# Reading a nanobody interface on IalB, one design at a time

Target, invasion protein IalB from Alphaproteobacteria: MSVLKSVALSAVGAIFLASSAGADTFEKYGEVEGWKVFADNEKQSCLIEAVDAAENVVQMGLTSDKSAAYVGVFTKAKTDIKSGDKEAVVIDIDGDLYVGEATGMRGNITKGYSGGYVLSDDPKFVEDVAKKYIMTVFPEKEYAFSVNLAGTYKAIEMVKKCNAELNG

Starting nanobody: QVQLQESGGGLVQPGGSLRLSCAASGDISSIRLAGWYRQSPGKQRELVATINGKGRTAHVYSVKGRFTISRENAKNAWYLQMNSLKPEDTGVYYCHAYVRRRPNSWGQGTQVTVSS

Folding the sequences together gives this model.
């Protein structure tokens, strides 16, 4: 029986964004080509993050059991996502489509963010994140935003090194 | 300026199949994403599947492997093939189109009821 707790924990944990908690729970491990690499000492895992000028946030990492990759996407823009609701997140990576779940967030140091995670053990998803160029989040919504994926390959390599150091 | 009309809903037994159709008219060349949403009684409208202009698709996990969205550009239409239907698939199904920087377009809805 698959362990639903790993999926749920990843979604809940990552909703507390690195920008809001970066000084408290995340340690900066490095930075490459616009991607910051953080170590999350509570979860013993490393992730990459980019934040754009509108404060939209993209995070990428592995689930705590390392069975799947995730891409976390979050926006401060007004959304139609109610706090606590699960709604689909559509992600377009250079024309390939992926769907994950989003929940609304209120009342923390990252207040006003809405977002969610796309989890996948599909090698195509991981390859697209590392090797393609433009990710568009919420492409069917007025609050769509685009992320330049340049540098993710090198950033993901740094995450692997970071994870190896944490795992020991 | 995009008008959408659904068809193909109905009553079906669990395990059965239905194919929904969405016919689009108006300024259809500007559609960037097309899709299907559904609304179950007492719940909010939720995404089921989406397809872009290149024919690439995505489906929510609850329908993956059972439902397939497809597009027929020559007829300005897209479809939802629904197999292995379950009672929890019951709801009103809406076709959906997104045109960049414009409000989403919706059909009027077609009822799908899965009941023995």

Numbering runs sequentially along each chain as shown. Nobody has measured binding here: the structures and the outcomes alike come out of a structure prediction model.

The site on IalB combines two surfaces. One is a strand region where Ala88, Val90, Leu97 and Val99 offer hydrophobic side chains, with the acidic Asp94 and Asp96 close by in sequence. The other is a loop running through Pro139, Glu140, Lys141 and Glu142.

In the starting model, the binder's Leu33 (CDR1) touches both surfaces, resting against target Leu97, Pro139 and Glu140. In CDR2, Asn52 hydrogen-bonds to the backbone of Gly95, Arg56 forms a salt bridge with Asp96, and Ala58 lies along Leu97, Tyr98 and Val99. In CDR3, Tyr98 sits against Glu140 and Asn104 hydrogen-bonds to that residue's backbone. The framework contributes Gln44, bonded to Asp85, and Leu47, which meets Ala88 and Val99.

Each design below starts from the best design so far and is compared with it.

## L33S, R56K, T57P and N104D

With respect to IalB, is the design carrying L33S, R56K, T57P and N104D predicted to improve on the starting nanobody? No, it is a large step backward, so the start remains the best design so far.

Leu33, Arg56 and Asn104 all make contacts in the starting model, while Thr57 only grazes Leu97. The new model isn't placed confidently enough to read replacement contacts. One likely contributor is Ser33, which is small and polar where leucine offered a hydrophobic surface to Leu97 and Pro139. The four changes came together, so the blame can't be divided.

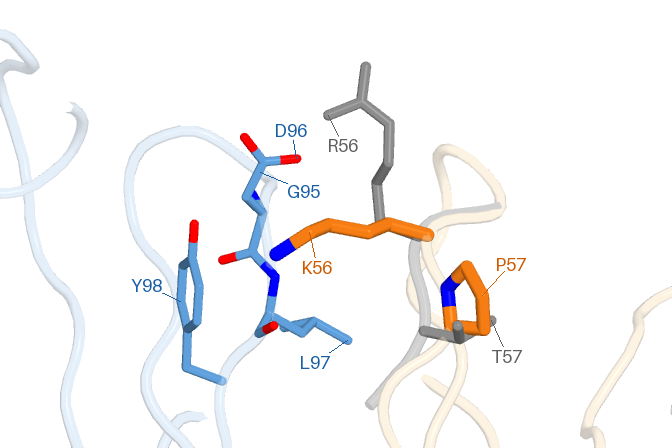
R56K and T57P laid onto the earlier design's pose, with the old side chains gray, the new ones orange, and target residues Gly95, Asp96, Leu97 and Tyr98 blue. Throughout, dashed lines are the polar contacts of just the one model drawn; a bond that most other predictions lack is treated as absent in the text.

## T50Q, N52Q, H59F and Y98F

Is predicted binding better after T50Q, N52Q, H59F and Y98F, or not? Not: it is far worse, and the starting nanobody is kept.

Three of these positions are in CDR2. Thr50 lies near target Val90 and Leu97, Asn52 holds the backbone of Gly95, and His59 brushes Val99. The fourth, Tyr98 in CDR3, rests on Glu140. The model gives no trustworthy position for the new side chains. Glutamine keeps asparagine's amide but is longer, so it may not fit the short space Asn52 uses; that is an inference, and the other three replacements could matter as much.

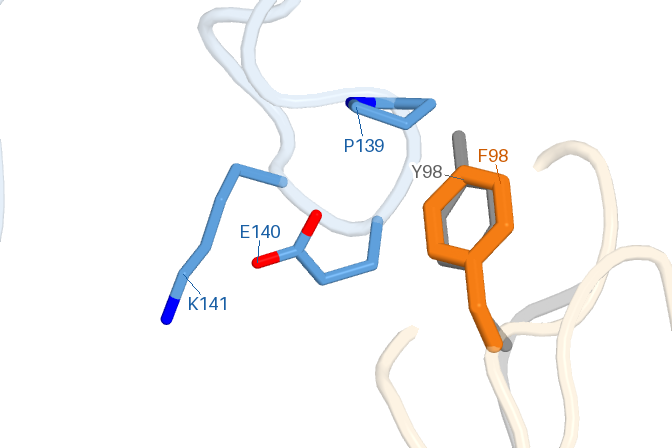
Y98F laid onto the earlier design's pose, near target residues Pro139, Glu140 and Lys141.

## T50D and K54R

How does the design with T50D and K54R fare against the target? It is predicted to fare much worse, and it is set aside.

Both positions are in CDR2 and make only light contact at this stage, Thr50 with Val90 and Leu97, and Lys54 with Asp94. K54R keeps the positive charge. T50D is the more drastic change, since it puts a negative charge beside hydrophobic residues, which plausibly hurts. The predicted pose is too uncertain to confirm this.

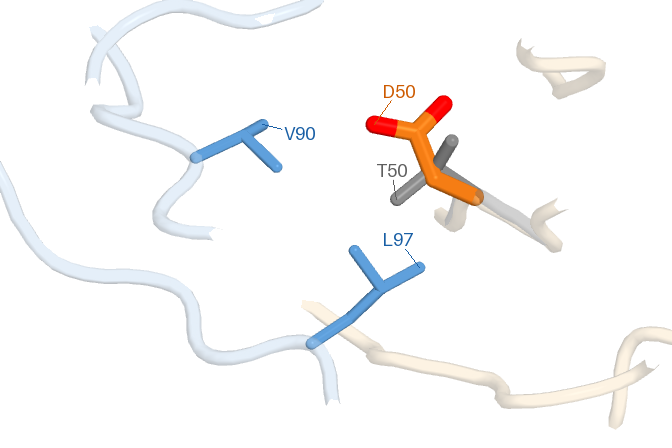
T50D laid onto the earlier design's pose, facing target residues Val90 and Leu97.

## A58S and Y98D

The verdict on A58S with Y98D? Detrimental, by a large predicted margin, so the starting nanobody still leads.

Ala58 in CDR2 lies against Leu97, Tyr98 and Val99, and serine adds a polar group there. Tyr98 in CDR3 rests on Glu140, and aspartate brings a negative charge towards that glutamate. Like charges repel, so Asp98 is a reasonable suspect. With no reliable new contacts and two changes at once, it stays a suspect.

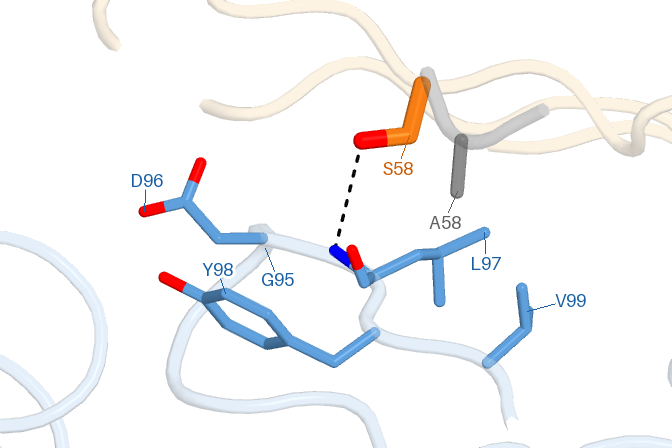
A58S beside target residues Gly95, Asp96, Leu97, Tyr98 and Val99.

## L33A and T50I

Is L33A with T50I something to regret ordering, binding-wise? Probably: predicted binding gets far worse, and neither replacement is carried forward.

Alanine at position 33 stays nonpolar but is much smaller than leucine, so it likely covers less of Leu97 and Pro139. Isoleucine at position 50 would seem at home near Val90 and Leu97 on polarity alone, yet it doesn't rescue the design. The model is not sure enough of the pose to show what either residue does.

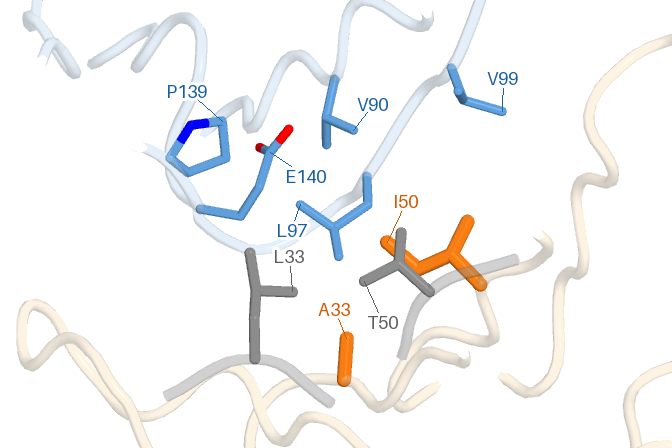
T50I and L33A near target residues Val90, Leu97, Val99, Pro139 and Glu140.

## Y98K and R102Y

With respect to IalB, is the design with Y98K and R102Y predicted to be an improvement? Yes, an improvement, and both replacements are carried forward in the new best design so far.

Tyr98 only rested on Glu140. Lys98 hydrogen-bonds to the backbone of Pro139 and Lys141 while lying against Glu140 and Lys141. A positively charged side chain plausibly suits a spot beside a glutamate. Position 102, also in CDR3, has no steady target contact before or after, so its share is unclear.

Elsewhere, the backbone of Asn104 gains a hydrogen bond to Glu142 and framework Lys64 reaches Met1, while Leu47 loses Val99 and Ala58 loses Tyr98.

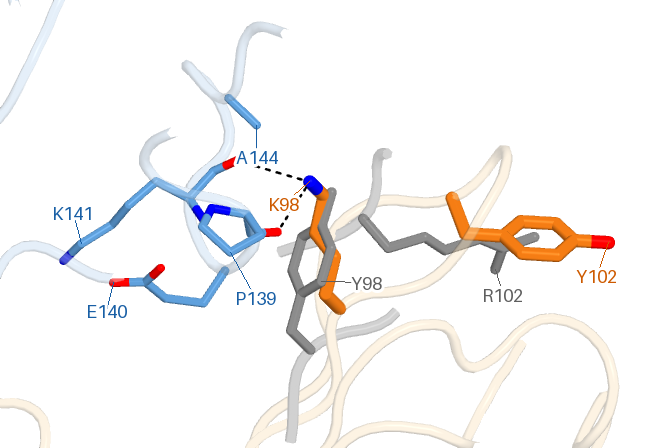
Y98K and R102Y near target residues Pro139, Glu140, Lys141 and Ala144.

## R56F and H59K

Is predicted binding better after R56F and H59K, or not? Not: it is far worse, and the design with Lys98 and Tyr102 stays in front.

Arg56 pairs its charge with Asp96, which phenylalanine cannot do. A large aromatic ring may also be a poor match for this partly charged patch. His59 merely brushes Val99, and lysine puts a charge near that hydrophobic residue. The new pose is not dependable, so the two effects can't be separated.

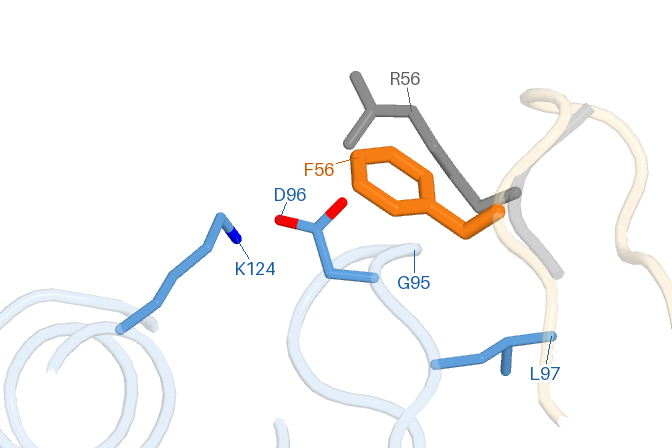
R56F laid onto the earlier design's pose, near target residues Gly95, Asp96, Leu97 and Lys124.

## N52Y and H59M

How does the design with N52Y and H59M fare? Much worse, according to the prediction, and it is dropped.

Asn52 does two jobs, hydrogen-bonding to the backbone of Gly95 and touching Leu97. Tyrosine is far bulkier, and probably too large for the space asparagine fills. Methionine at 59 is hydrophobic, like its neighbor Val99, but that doesn't save the design. No new contacts can be read with confidence.

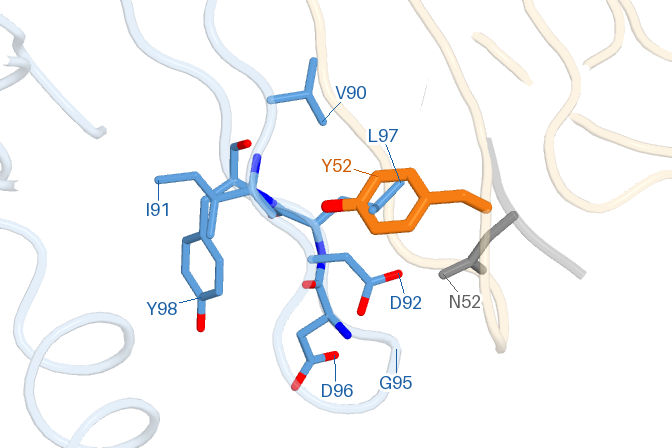
N52Y laid onto the earlier design's pose, among target residues Val90, Ile91, Asp92, Gly95, Asp96, Leu97 and Tyr98.

## I51T, R56W, K98S and N104R

The verdict on I51T, R56W, K98S and N104R together? Detrimental, with a large predicted loss, so the best design so far is unchanged.

Ile51 only skims Leu97, but the other three positions are busy: Arg56 with Asp96, Lys98 with the Pro139 to Lys141 stretch, and Asn104 with Glu140 and Glu142. K98S removes both the charge and the length of lysine, which likely costs contacts with the loop. Since the model can't settle the binder's position, the loss belongs to the group.

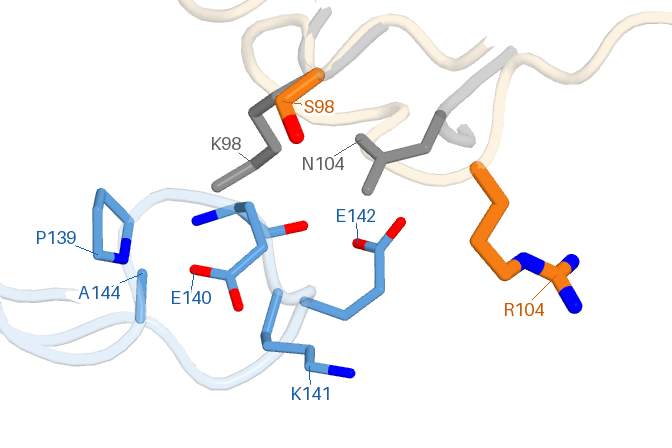
N104R and K98S laid onto the earlier design's pose, near target residues Pro139, Glu140, Lys141, Glu142 and Ala144.

## K98R and P103S

Would ordering K98R with P103S be a regret? Probably: predicted binding becomes far worse, and Lys98 and Pro103 are retained.

This time the contacts can be read. Arg98 keeps a hydrogen bond to the backbone of Lys141 but loses the one to Pro139, along with lysine's contacts on Glu140 and Lys141. Asn104 loses its bonds to Glu140 and Glu142, and Lys64 loses Met1. Pro103 had only a slight touch on Glu142, and Ser103 has no steady contact. Positive charge alone is apparently not enough at 98; arginine's bulkier end may fit less well, though P103S may share the blame.

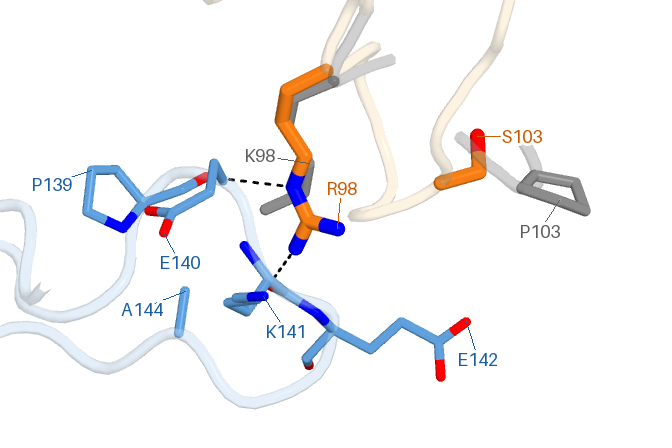
K98R and P103S near target residues Pro139, Glu140, Lys141, Glu142 and Ala144.

## L33Y, N52K, R56T and N104D

With respect to IalB, is the design with L33Y, N52K, R56T and N104D predicted to improve matters? No, it is a large step backward, and none of the four is kept.

All four positions touch the target in the best design so far: Leu33 on Pro139 and Glu140, Asn52 at Gly95, Arg56 at Asp96, and Asn104 at Glu140 and Glu142. The clearest chemical concern is N104D, which sets a negative charge near two glutamates. Without a reliable pose, that can't be isolated from the other changes.

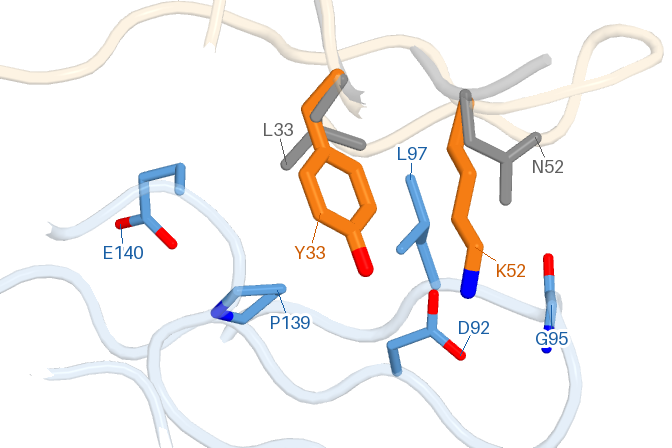
L33Y and N52K laid onto the earlier design's pose, near target residues Asp92, Gly95, Leu97, Pro139 and Glu140.

## R56S and N104S

Is predicted binding better after R56S and N104S, or not? Better, yes, and both serines join the best design so far.

Ser56 gives up arginine's salt bridge with Asp96. In exchange, its side chain hydrogen-bonds to the backbone of Leu97 and touches that residue. Ser104 keeps the backbone hydrogen bond to Glu142 and adds a side-chain one to the same residue, while the bond to Glu140's backbone goes. Lys64 also lets go of Met1. Small polar side chains seem to suit both spots, though the pair was tried only together.

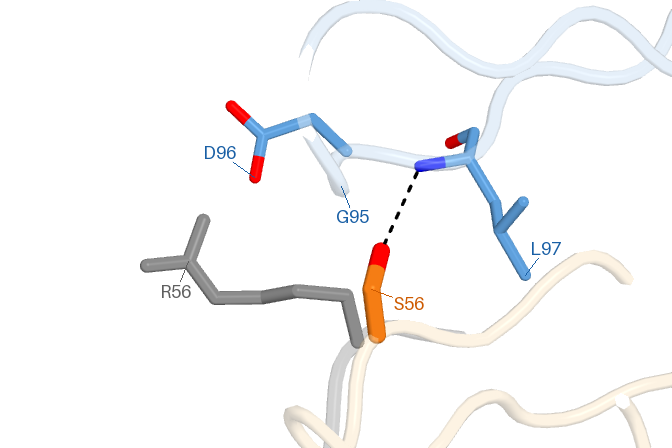
R56S beside target residues Gly95, Asp96 and Leu97.

## S56T and T57D

How does the design with S56T and T57D fare? It is predicted to fare far worse, so Ser56 and Thr57 stay.

Threonine is only slightly larger than serine and still has a hydroxyl, yet the hydrogen bond to Leu97's backbone disappears, leaving contact with Asp96 and Leu97. Asp57 grazes Leu97 just as Thr57 did. The lost bond may contribute, but these modest differences don't fully explain so large a drop.

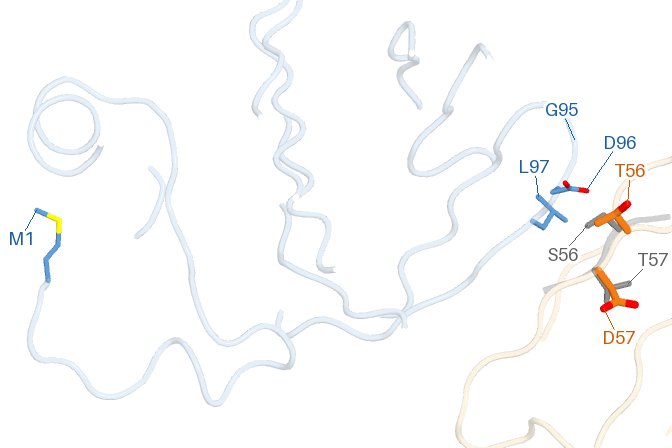
S56T and T57D near target residues Met1, Gly95, Asp96 and Leu97.

## I28V, R32V, L33I and V99L

The verdict on I28V, R32V, L33I and V99L? Beneficial, by prediction, and all four are carried forward.

Only position 33 has steady target contact. Ile33 keeps leucine's contacts with Pro139 and Glu140 and adds Leu97, so a hydrophobic side chain of the same size but different shape appears to suit the site. Positions 28 and 32 in CDR1 and 99 in CDR3 have no steady contact before or after. Whether they help indirectly can't be told from this design.

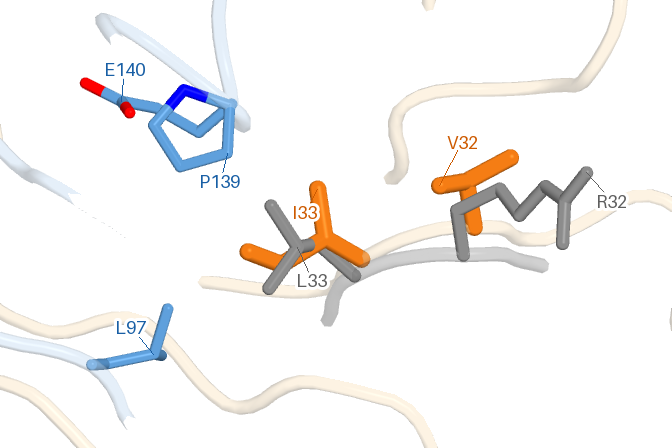
L33I and R32V near target residues Leu97, Pro139 and Glu140.

## V32L, L99P, R101D and Y102R

Is the design with V32L, L99P, R101D and Y102R one to regret ordering? Not really: predicted binding is about the same, and the best design so far stays as it was.

None of the four positions makes firm contact; residue 102 grazes Glu142 both before and after. That fits a small effect. Lys98 does shift, losing its hydrogen bonds to Pro139 and Lys141 and its contact with Lys141's side chain, while gaining contact with Glu142. The contacts don't explain why this costs so little.

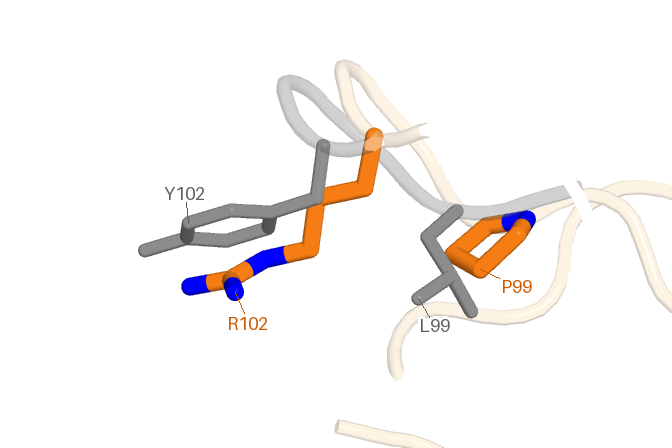
Y102R and L99P, with no target residue close enough to be drawn.

## The best design overall

The best design overall carries I28V, R32V, L33I, R56S, Y98K, V99L, R102Y and N104S, and is predicted to be far better than the start.

Final nanobody: QVQLQESGGGLVQPGGSLRLSCAASGDVSSIVIAGWYRQSPGKQRELVATINGKGSTAHVYSVKGRFTISRENAKNAWYLQMNSLKPEDTGVYYCHAKLRRYPSSWGQGTQVTVSS

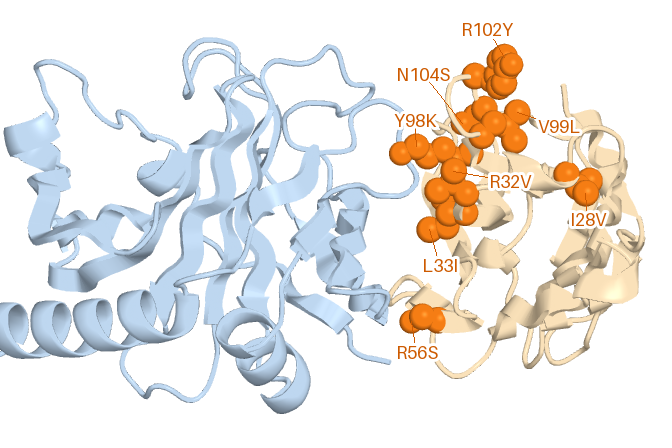
The whole complex, with IalB pale blue, the nanobody pale orange, and the side chains that differ from the start shown as orange spheres.

## What IalB wants from a binder

The predictions favor a medium-sized hydrophobic residue at position 33, bridging target Leu97 and Pro139. Isoleucine and leucine both work; designs with serine, alanine or tyrosine there fail, always alongside other changes.

In CDR2, they favor small, well-fitted side chains. Asn52 holds Gly95's backbone, and every design with a longer residue there does badly. Ser56 bonds to Leu97's backbone, while designs with lysine, threonine or an aromatic residue there lose out. Thr50 and Ala58 are best left alone on present evidence. Lys54 is worth keeping: in the final model it forms a salt bridge with Asp96, the partner Arg56 gave up.

In CDR3, lysine at 98 is the favored match for the Pro139 to Lys141 loop, and arginine is not a proven substitute. Position 104 favors a small polar residue, serine or asparagine, near Glu142.

Above all, avoid negative charge facing this acidic site: designs with aspartate at 50, 57, 98 or 104 are all predicted to be far worse, though never as single changes. Away from the contact surface, at 99, 101 and 102, the predictions are more forgiving.